The binder covers a mostly helical patch of its target, a polymerase beta nucleotidyltransferase domain-containing protein from Betaproteobacteria. Small and hydrophobic residues make up much of this surface, alongside loops and several charged side chains. The binder is a 77-residue minibinder that faces it with strands and loops.

Target sequence: MINLDLLNELRRQIEILPIKTAYIFGSYATGTQTSDRDIDLLVITDDLSKIGAKAAFKPLGRKLNIKIDVLAISSAEFAAIDQTKEGFWSAVLKNAIPIKTE

Starting binder: MIEIIHEFDDDFILVTFSDKKNNTLEIAIDPKKETQQWFFLKKGKFIGKKDGKVKLTKKIFKEIVKKGKEEFIKKFQ

Computed backbone of the complex, before any changes:
Amino acid sequence: MINLDLLNELRRQIEILPIKTAYIFGSYATGTQTSDRDIDLLVITDDLSKIGAKAAFKPLGRKLNIKIDVLAISSAEFAAIDQTKEGFWSAVLKNAIPIKTE
Amino acid sequence: MIEIIHEFDDDFILVTFSDKKNNTLEIAIDPKKETQQWFFLKKGKFIGKKDGKVKLTKKIFKEIVKKGKEEFIKKFQ
């Protein structure tokens, strides 16, 4: 079950950043989280570096007293993912919850 | 008045400059890859970024913070 206030705060932050697409993944997306304090985000961005994307969510994490773990990839990297191949990316995307689509 | 916040994580260092008008400069440093990215928000909207390399020392960090403040003032008054 997703917390609507958290979801709305994530969407608001995503909308002010140069992010094309974003998903919640991991234990929060599968409903197996042990707390509301660890959220995994996948963001597709061509303007933010991997550390820039992580940094962009630090103020929100402080405001909400949660850990936001950001996995950032480019549009080209996202398009190259073979979701039919068993592995990391199939696990990430299987239950991913879209929070922004173009 | 410019608020300056330093954050030191295992994977990166973050310096944030902000004011009461919702203007922001974020400087993210990856000490292992020796890279940095600066990104600017004006009134809460992304307006630009700068990418660079950096070999971080205490002296270089102080210079980055000083230059970050100068660039924030220049960009946002």

All structures and outcomes here are computed, not measured, so real binding may differ. Every mutation is in the binder, and each variant is compared with its parent, the best design so far.

Binder A28, on strand 3, rests against target I51. Does A28I disrupt association with the target?

Prediction: Yes, severely. The variant has no reliable modelled placement, so its contacts are unknown. Isoleucine probably needs more room than the space beside target I51 allows.

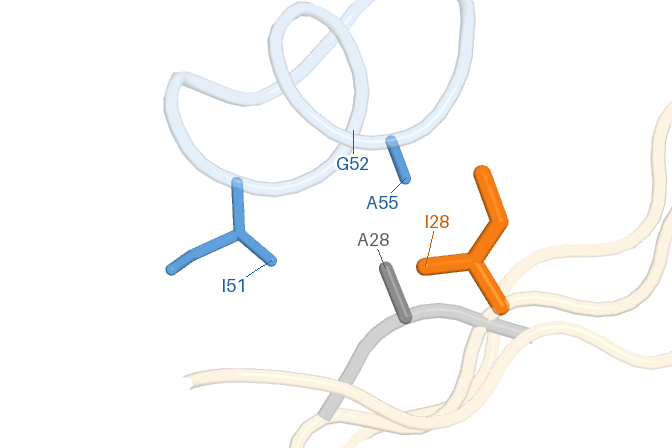
A28I near target I51, G52 and A55, with the old side chain gray, the new one orange and target residues blue. Here and below, any dashes link polar atoms that lie close in one sampled model; the description keeps to bonds found in a majority of the models.

On strand 1, E7 lies against target R62 and forms a salt bridge with it. Would E7Q make a stronger or weaker binder?

Prediction: Neither; comparable to the parent, which stays. Glutamine hydrogen-bonds to the same arginine, perhaps making up for the lost charge pair.

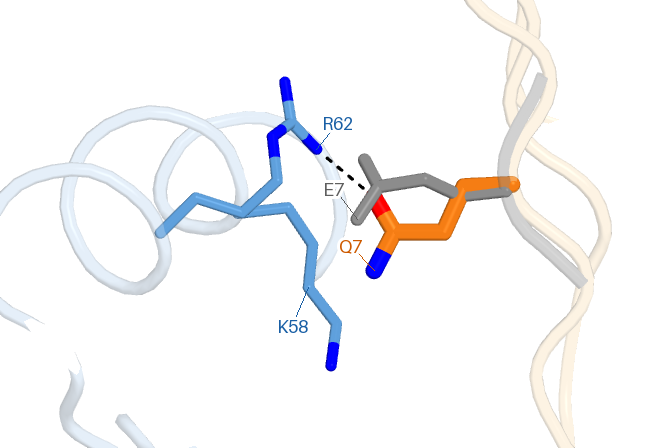
E7Q with target K58 and R62.

E7K reverses the charge on that partner of target R62. Is this a gain or a loss for binding?

Prediction: Seemingly a wash, and E7 stays. Lysine touches the arginine despite their like charges. Binder F46 picks up target D47, while binder F12 and L14 lose target I51 and K58, respectively. The salt bridge appears dispensable.

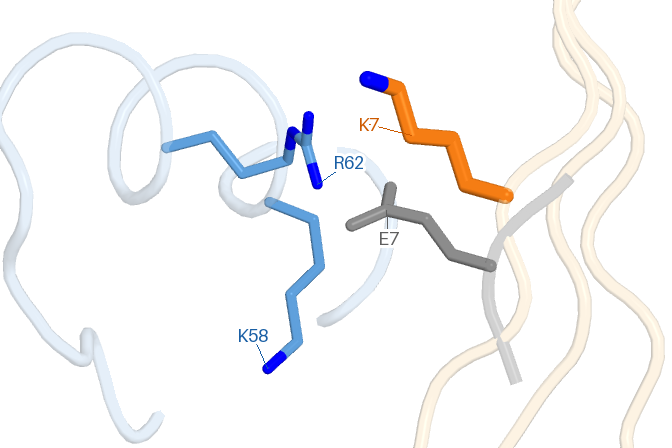
E7K with target K58 and R62.

F39, on strand 4, sits against target L48, G52 and A56. Does F39E bind better or worse than the parent?

Prediction: Worse. No dependable complex emerges. Glycine and alanine leave room for a ring to lie against the helix, where a carboxylate would probably shed water without compensation.

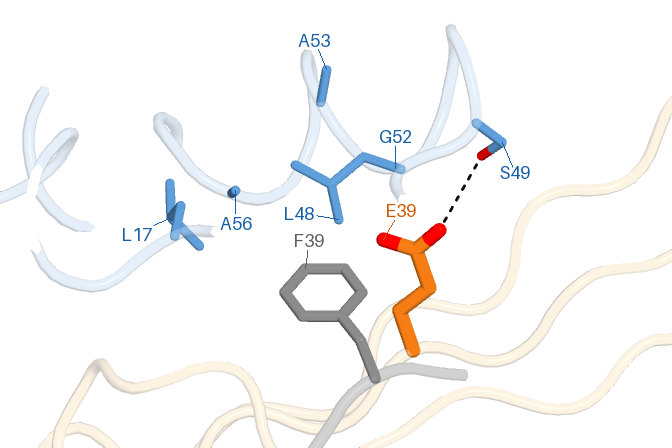
F39E among target L48, G52 and A56.

I5, on strand 1, only grazes target R62. Would I5E help or hurt the interaction?

Prediction: Hurt. The binder's position becomes uncertain. An opposite charge nearby is apparently not enough, perhaps because isoleucine supports the strand better than glutamate.

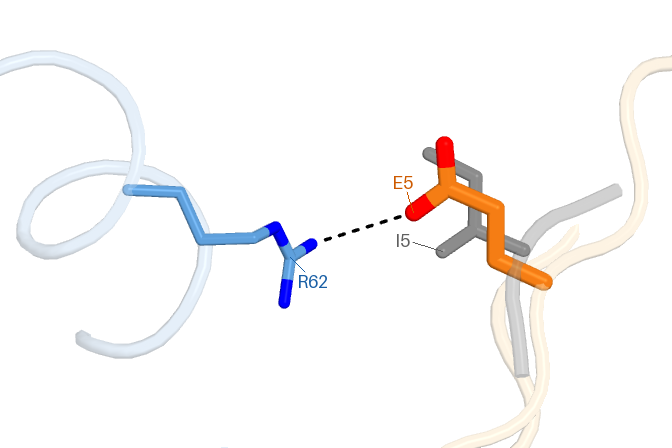
I5E beside target R62.

The loop residue G44 just reaches target I16. Does G44F disrupt association?

Prediction: Yes, association is disrupted. The complex cannot be modelled with confidence. The loop may need backbone angles that glycine adopts easily, or it may lack space for a ring.

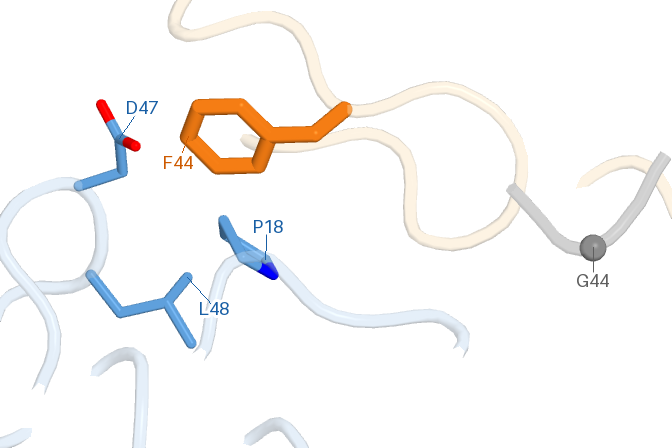
G44F overlaid on the parent's pose, with target P18, D47 and L48.

I29, on strand 3, has marginal contact with target I51. Would you call I29K a stronger or weaker binder?

Prediction: Much weaker. No convincing arrangement is found. Side chains alternate faces along a strand, so this neighbour of binder A28 may point into the binder's core, where a charge would be costly.

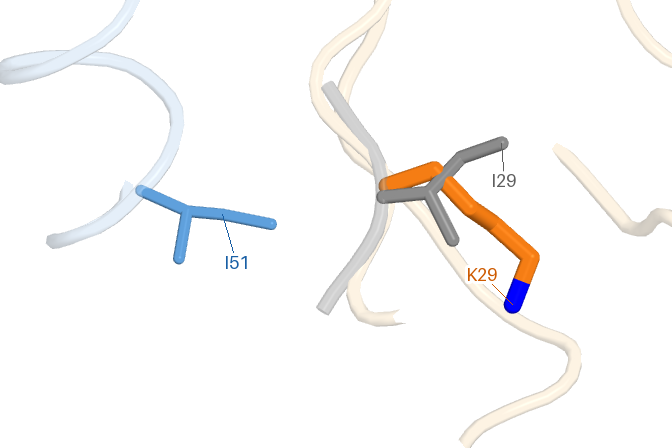
I29K overlaid on the parent's pose, with target I51.

From strand 4, Q37 hydrogen-bonds to the target backbone at D47 and S49 and to the S49 side chain, while touching L48 and S49. Is Q37V a gain or a loss?

Prediction: Seemingly a large loss. The binding mode is unresolved. Valine is shorter and its side chain cannot hydrogen-bond, so it probably releases this target loop.

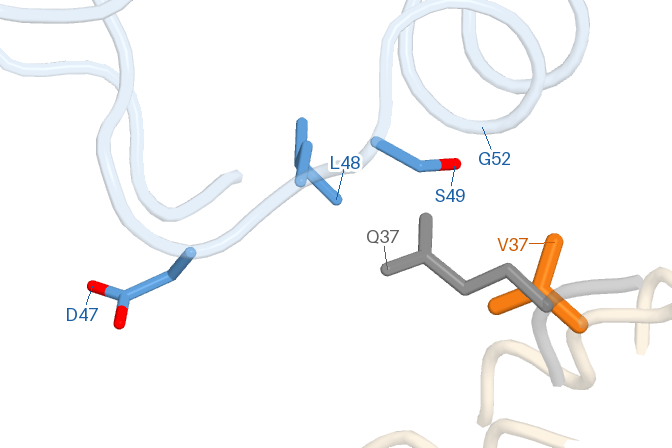
Q37V facing target D47, L48 and S49.

Return to F39 and its seat on target L48, G52 and A56. Does F39Q leave binding better or worse?

Prediction: Worse. Again the placement is unreliable. A neutral polar residue loses ground just as a charged one does, suggesting that the hydrophobic ring itself matters.

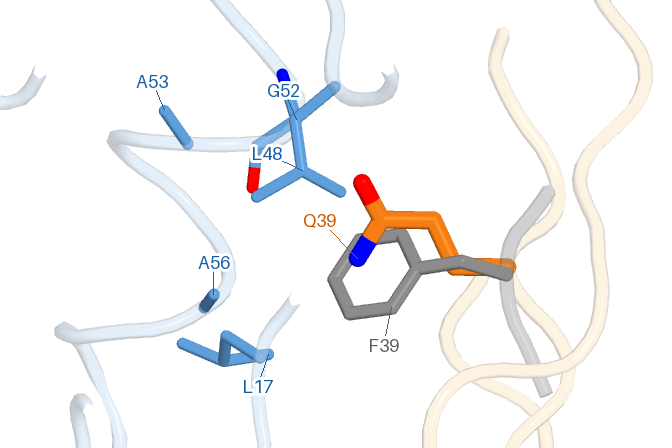
F39Q among target L48, G52 and A56.

T35, on strand 4, brushes target I51. Would T35M help or hurt?

Prediction: Hurt, badly. There is no trustworthy complex to inspect, and so faint a contact explains little. Threonine's preference for strands may contribute.

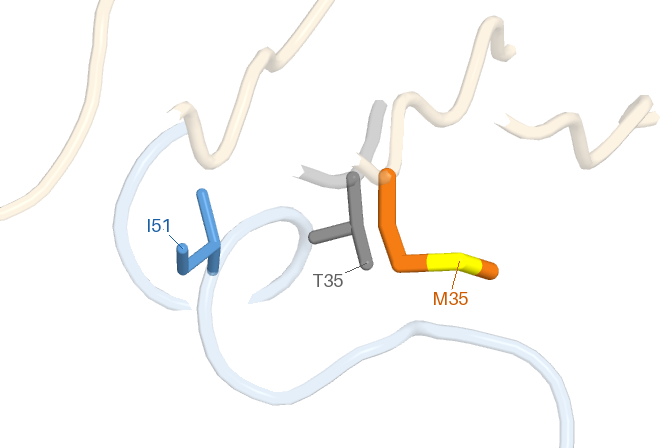
T35M beside target I51.

In a binder loop, D9 touches target K58 and makes a salt bridge with it. Does D9Y disrupt association?

Prediction: No, association is promoted, and this variant becomes the parent. Tyrosine gives up the salt bridge but still lies against the lysine. Its ring plausibly offers a broader surface to lysine's long hydrocarbon stem.

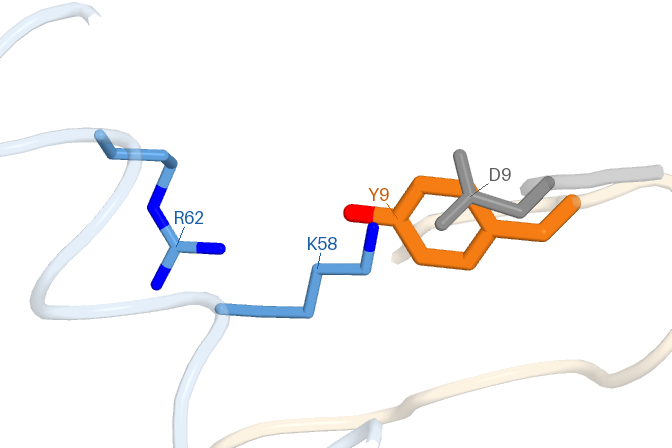
D9Y with target K58 and R62.

L41, on strand 4, skims target I16 and L17. Would L41V make a stronger or weaker binder?

Prediction: Far weaker. The variant finds no well-defined position. Even a conservative change can matter: leucine's extra reach may be needed at the interface edge or within the binder's fold.

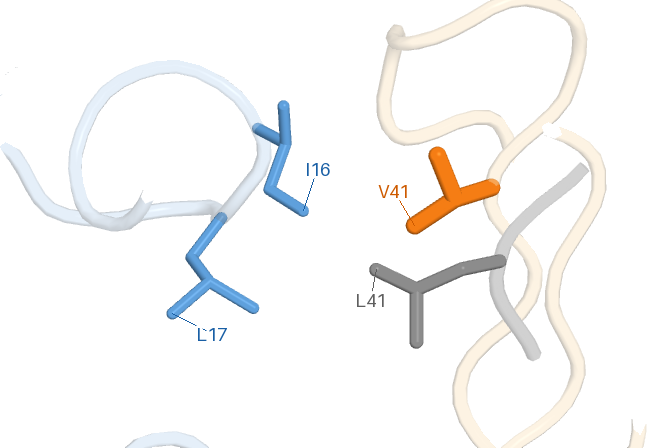
L41V near target I16 and L17.

E26, on strand 3, leans on target P59. Is E26R a gain or a loss for binding?

Prediction: Seemingly a gain, and it joins D9Y in the parent. Arginine keeps the proline contact, and binder Y9 gains a hydrogen bond to target R62. That bond may help, as may replacing a carboxylate with a longer side chain beside a nonpolar ring.

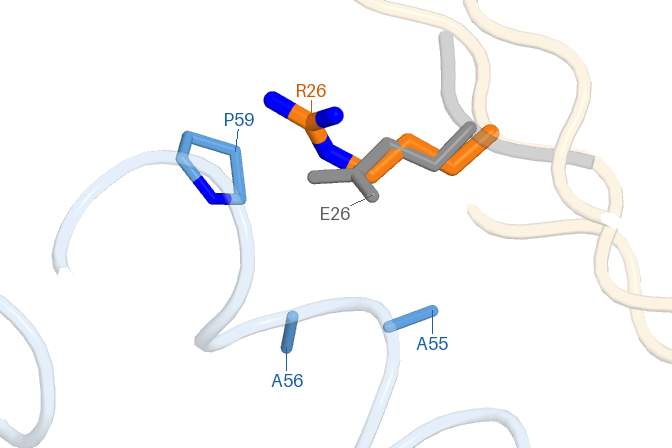
E26R facing target A55, A56 and P59.

Consider Q37 again, hydrogen-bonded to target D47 and S49. Does Q37H bind better or worse than the parent?

Prediction: Far worse. No credible docking results. Histidine can hydrogen-bond, but its ring probably cannot put donor and acceptor where glutamine's amide does.

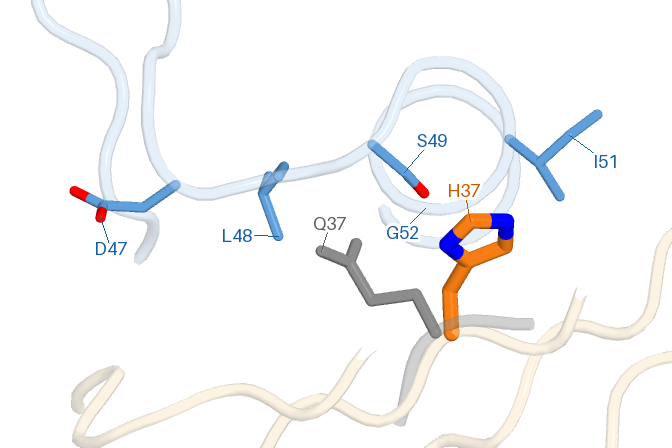
Q37H facing target D47, L48 and S49.

The parent's R26 rests on target P59. Would R26L help or hurt the interaction?

Prediction: Hurt, greatly. The binder cannot be placed with any certainty. Hydrophobicity alone seems insufficient, and leucine's shorter, forked shape may fit poorly.

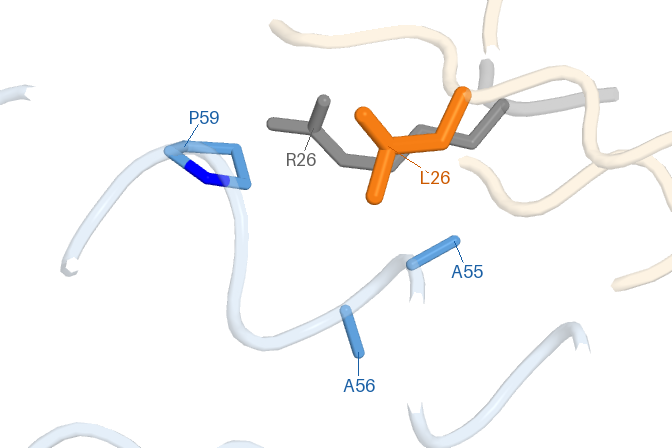
R26L facing target A55, A56 and P59.

A28 offers only a methyl group to target I51. Does the longer, flexible side chain of A28M disrupt association?

Prediction: Yes, severely. The modelled complex is doubtful. With both branched and unbranched replacements faring badly, size is the likely limit here.

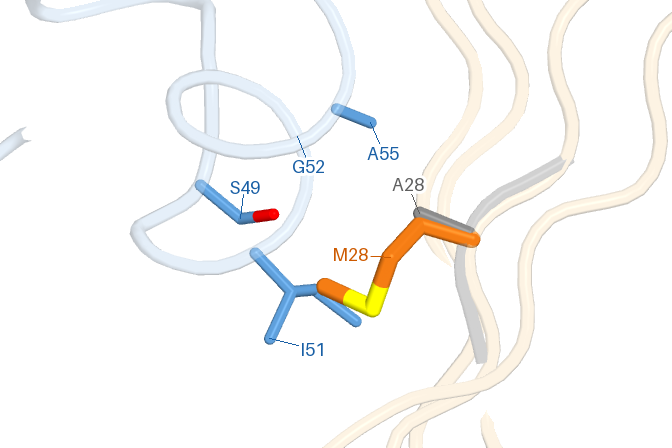
A28M overlaid on the parent's pose, with target I51, G52 and A55.

Back at R26, against target P59, would R26M give a stronger or weaker binder?

Prediction: Stronger, and the mutation is carried forward. Methionine keeps target P59 and adds target A55. It is nonpolar like leucine but slender and flexible like arginine's stem, which may let it settle along the helix.

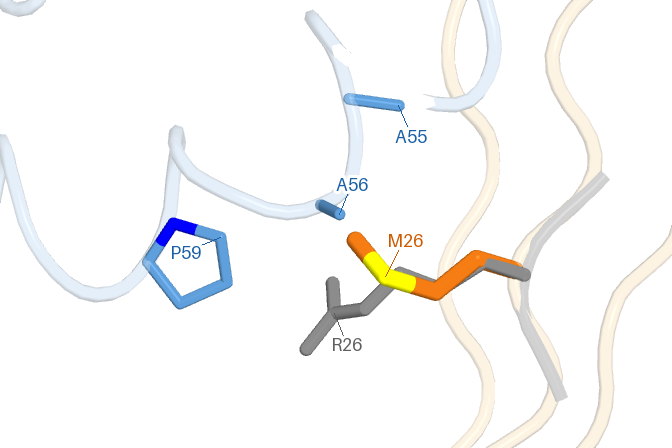
R26M facing target A55, A56 and P59.

Binder Y9 lies against target K58. Is Y9Q a gain or a loss?

Prediction: Seemingly a loss, so tyrosine stays. Glutamine touches the lysine and hydrogen-bonds to it, and binder M26 gains target A56. These added contacts do not explain the decline; perhaps an exposed hydrogen bond is worth less than the ring's surface.

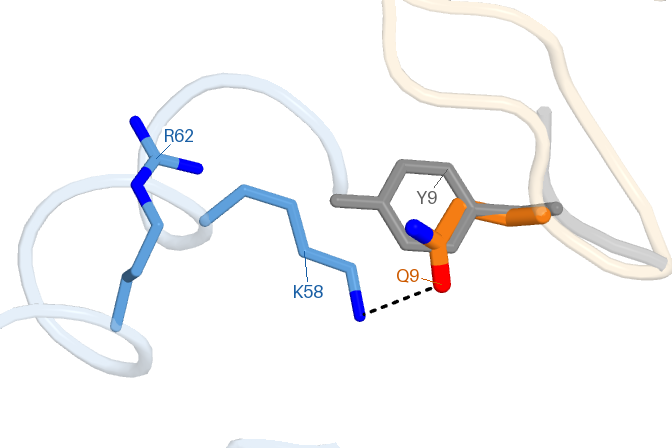
Y9Q with target K58 and R62.

The best design overall is D9Y+E26M. It is predicted to bind far better than the start, with a confidently modelled interface.

Final binder: MIEIIHEFYDDFILVTFSDKKNNTLMIAIDPKKETQQWFFLKKGKFIGKKDGKVKLTKKIFKEIVKKGKEEFIKKFQ

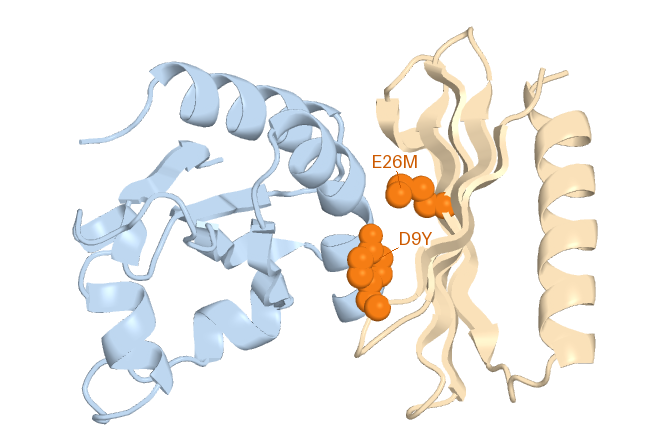
The final complex, with the target pale blue, the binder pale orange and the side chains changed by D9Y+E26M as orange spheres.

What, then, does this target want? The predictions favor well-fitted nonpolar surfaces along its helix. On the binder, that means an aromatic ring at position 9 against target K58, methionine at 26 over target A55 and P59, a small alanine at 28 beside target I51, and phenylalanine at 39 across target L48, G52, A55 and A56. They also favor glutamine at 37, hydrogen-bonded to the target loop at D47 and S49.

Binder F12, L14 and D30 add helix contacts, binder F46 pairs its backbone with target I16, and binder K49 touches target D47, although no variant tests these positions. Binder position 7 tolerates either charge or a neutral amide.

The predictions argue against bulk at binder position 28, polar residues at 39, leucine at 26, and valine or histidine at 37. They also favor keeping binder I5, I29, T35, L41 and G44: a residue that hardly meets the target is not necessarily free to change.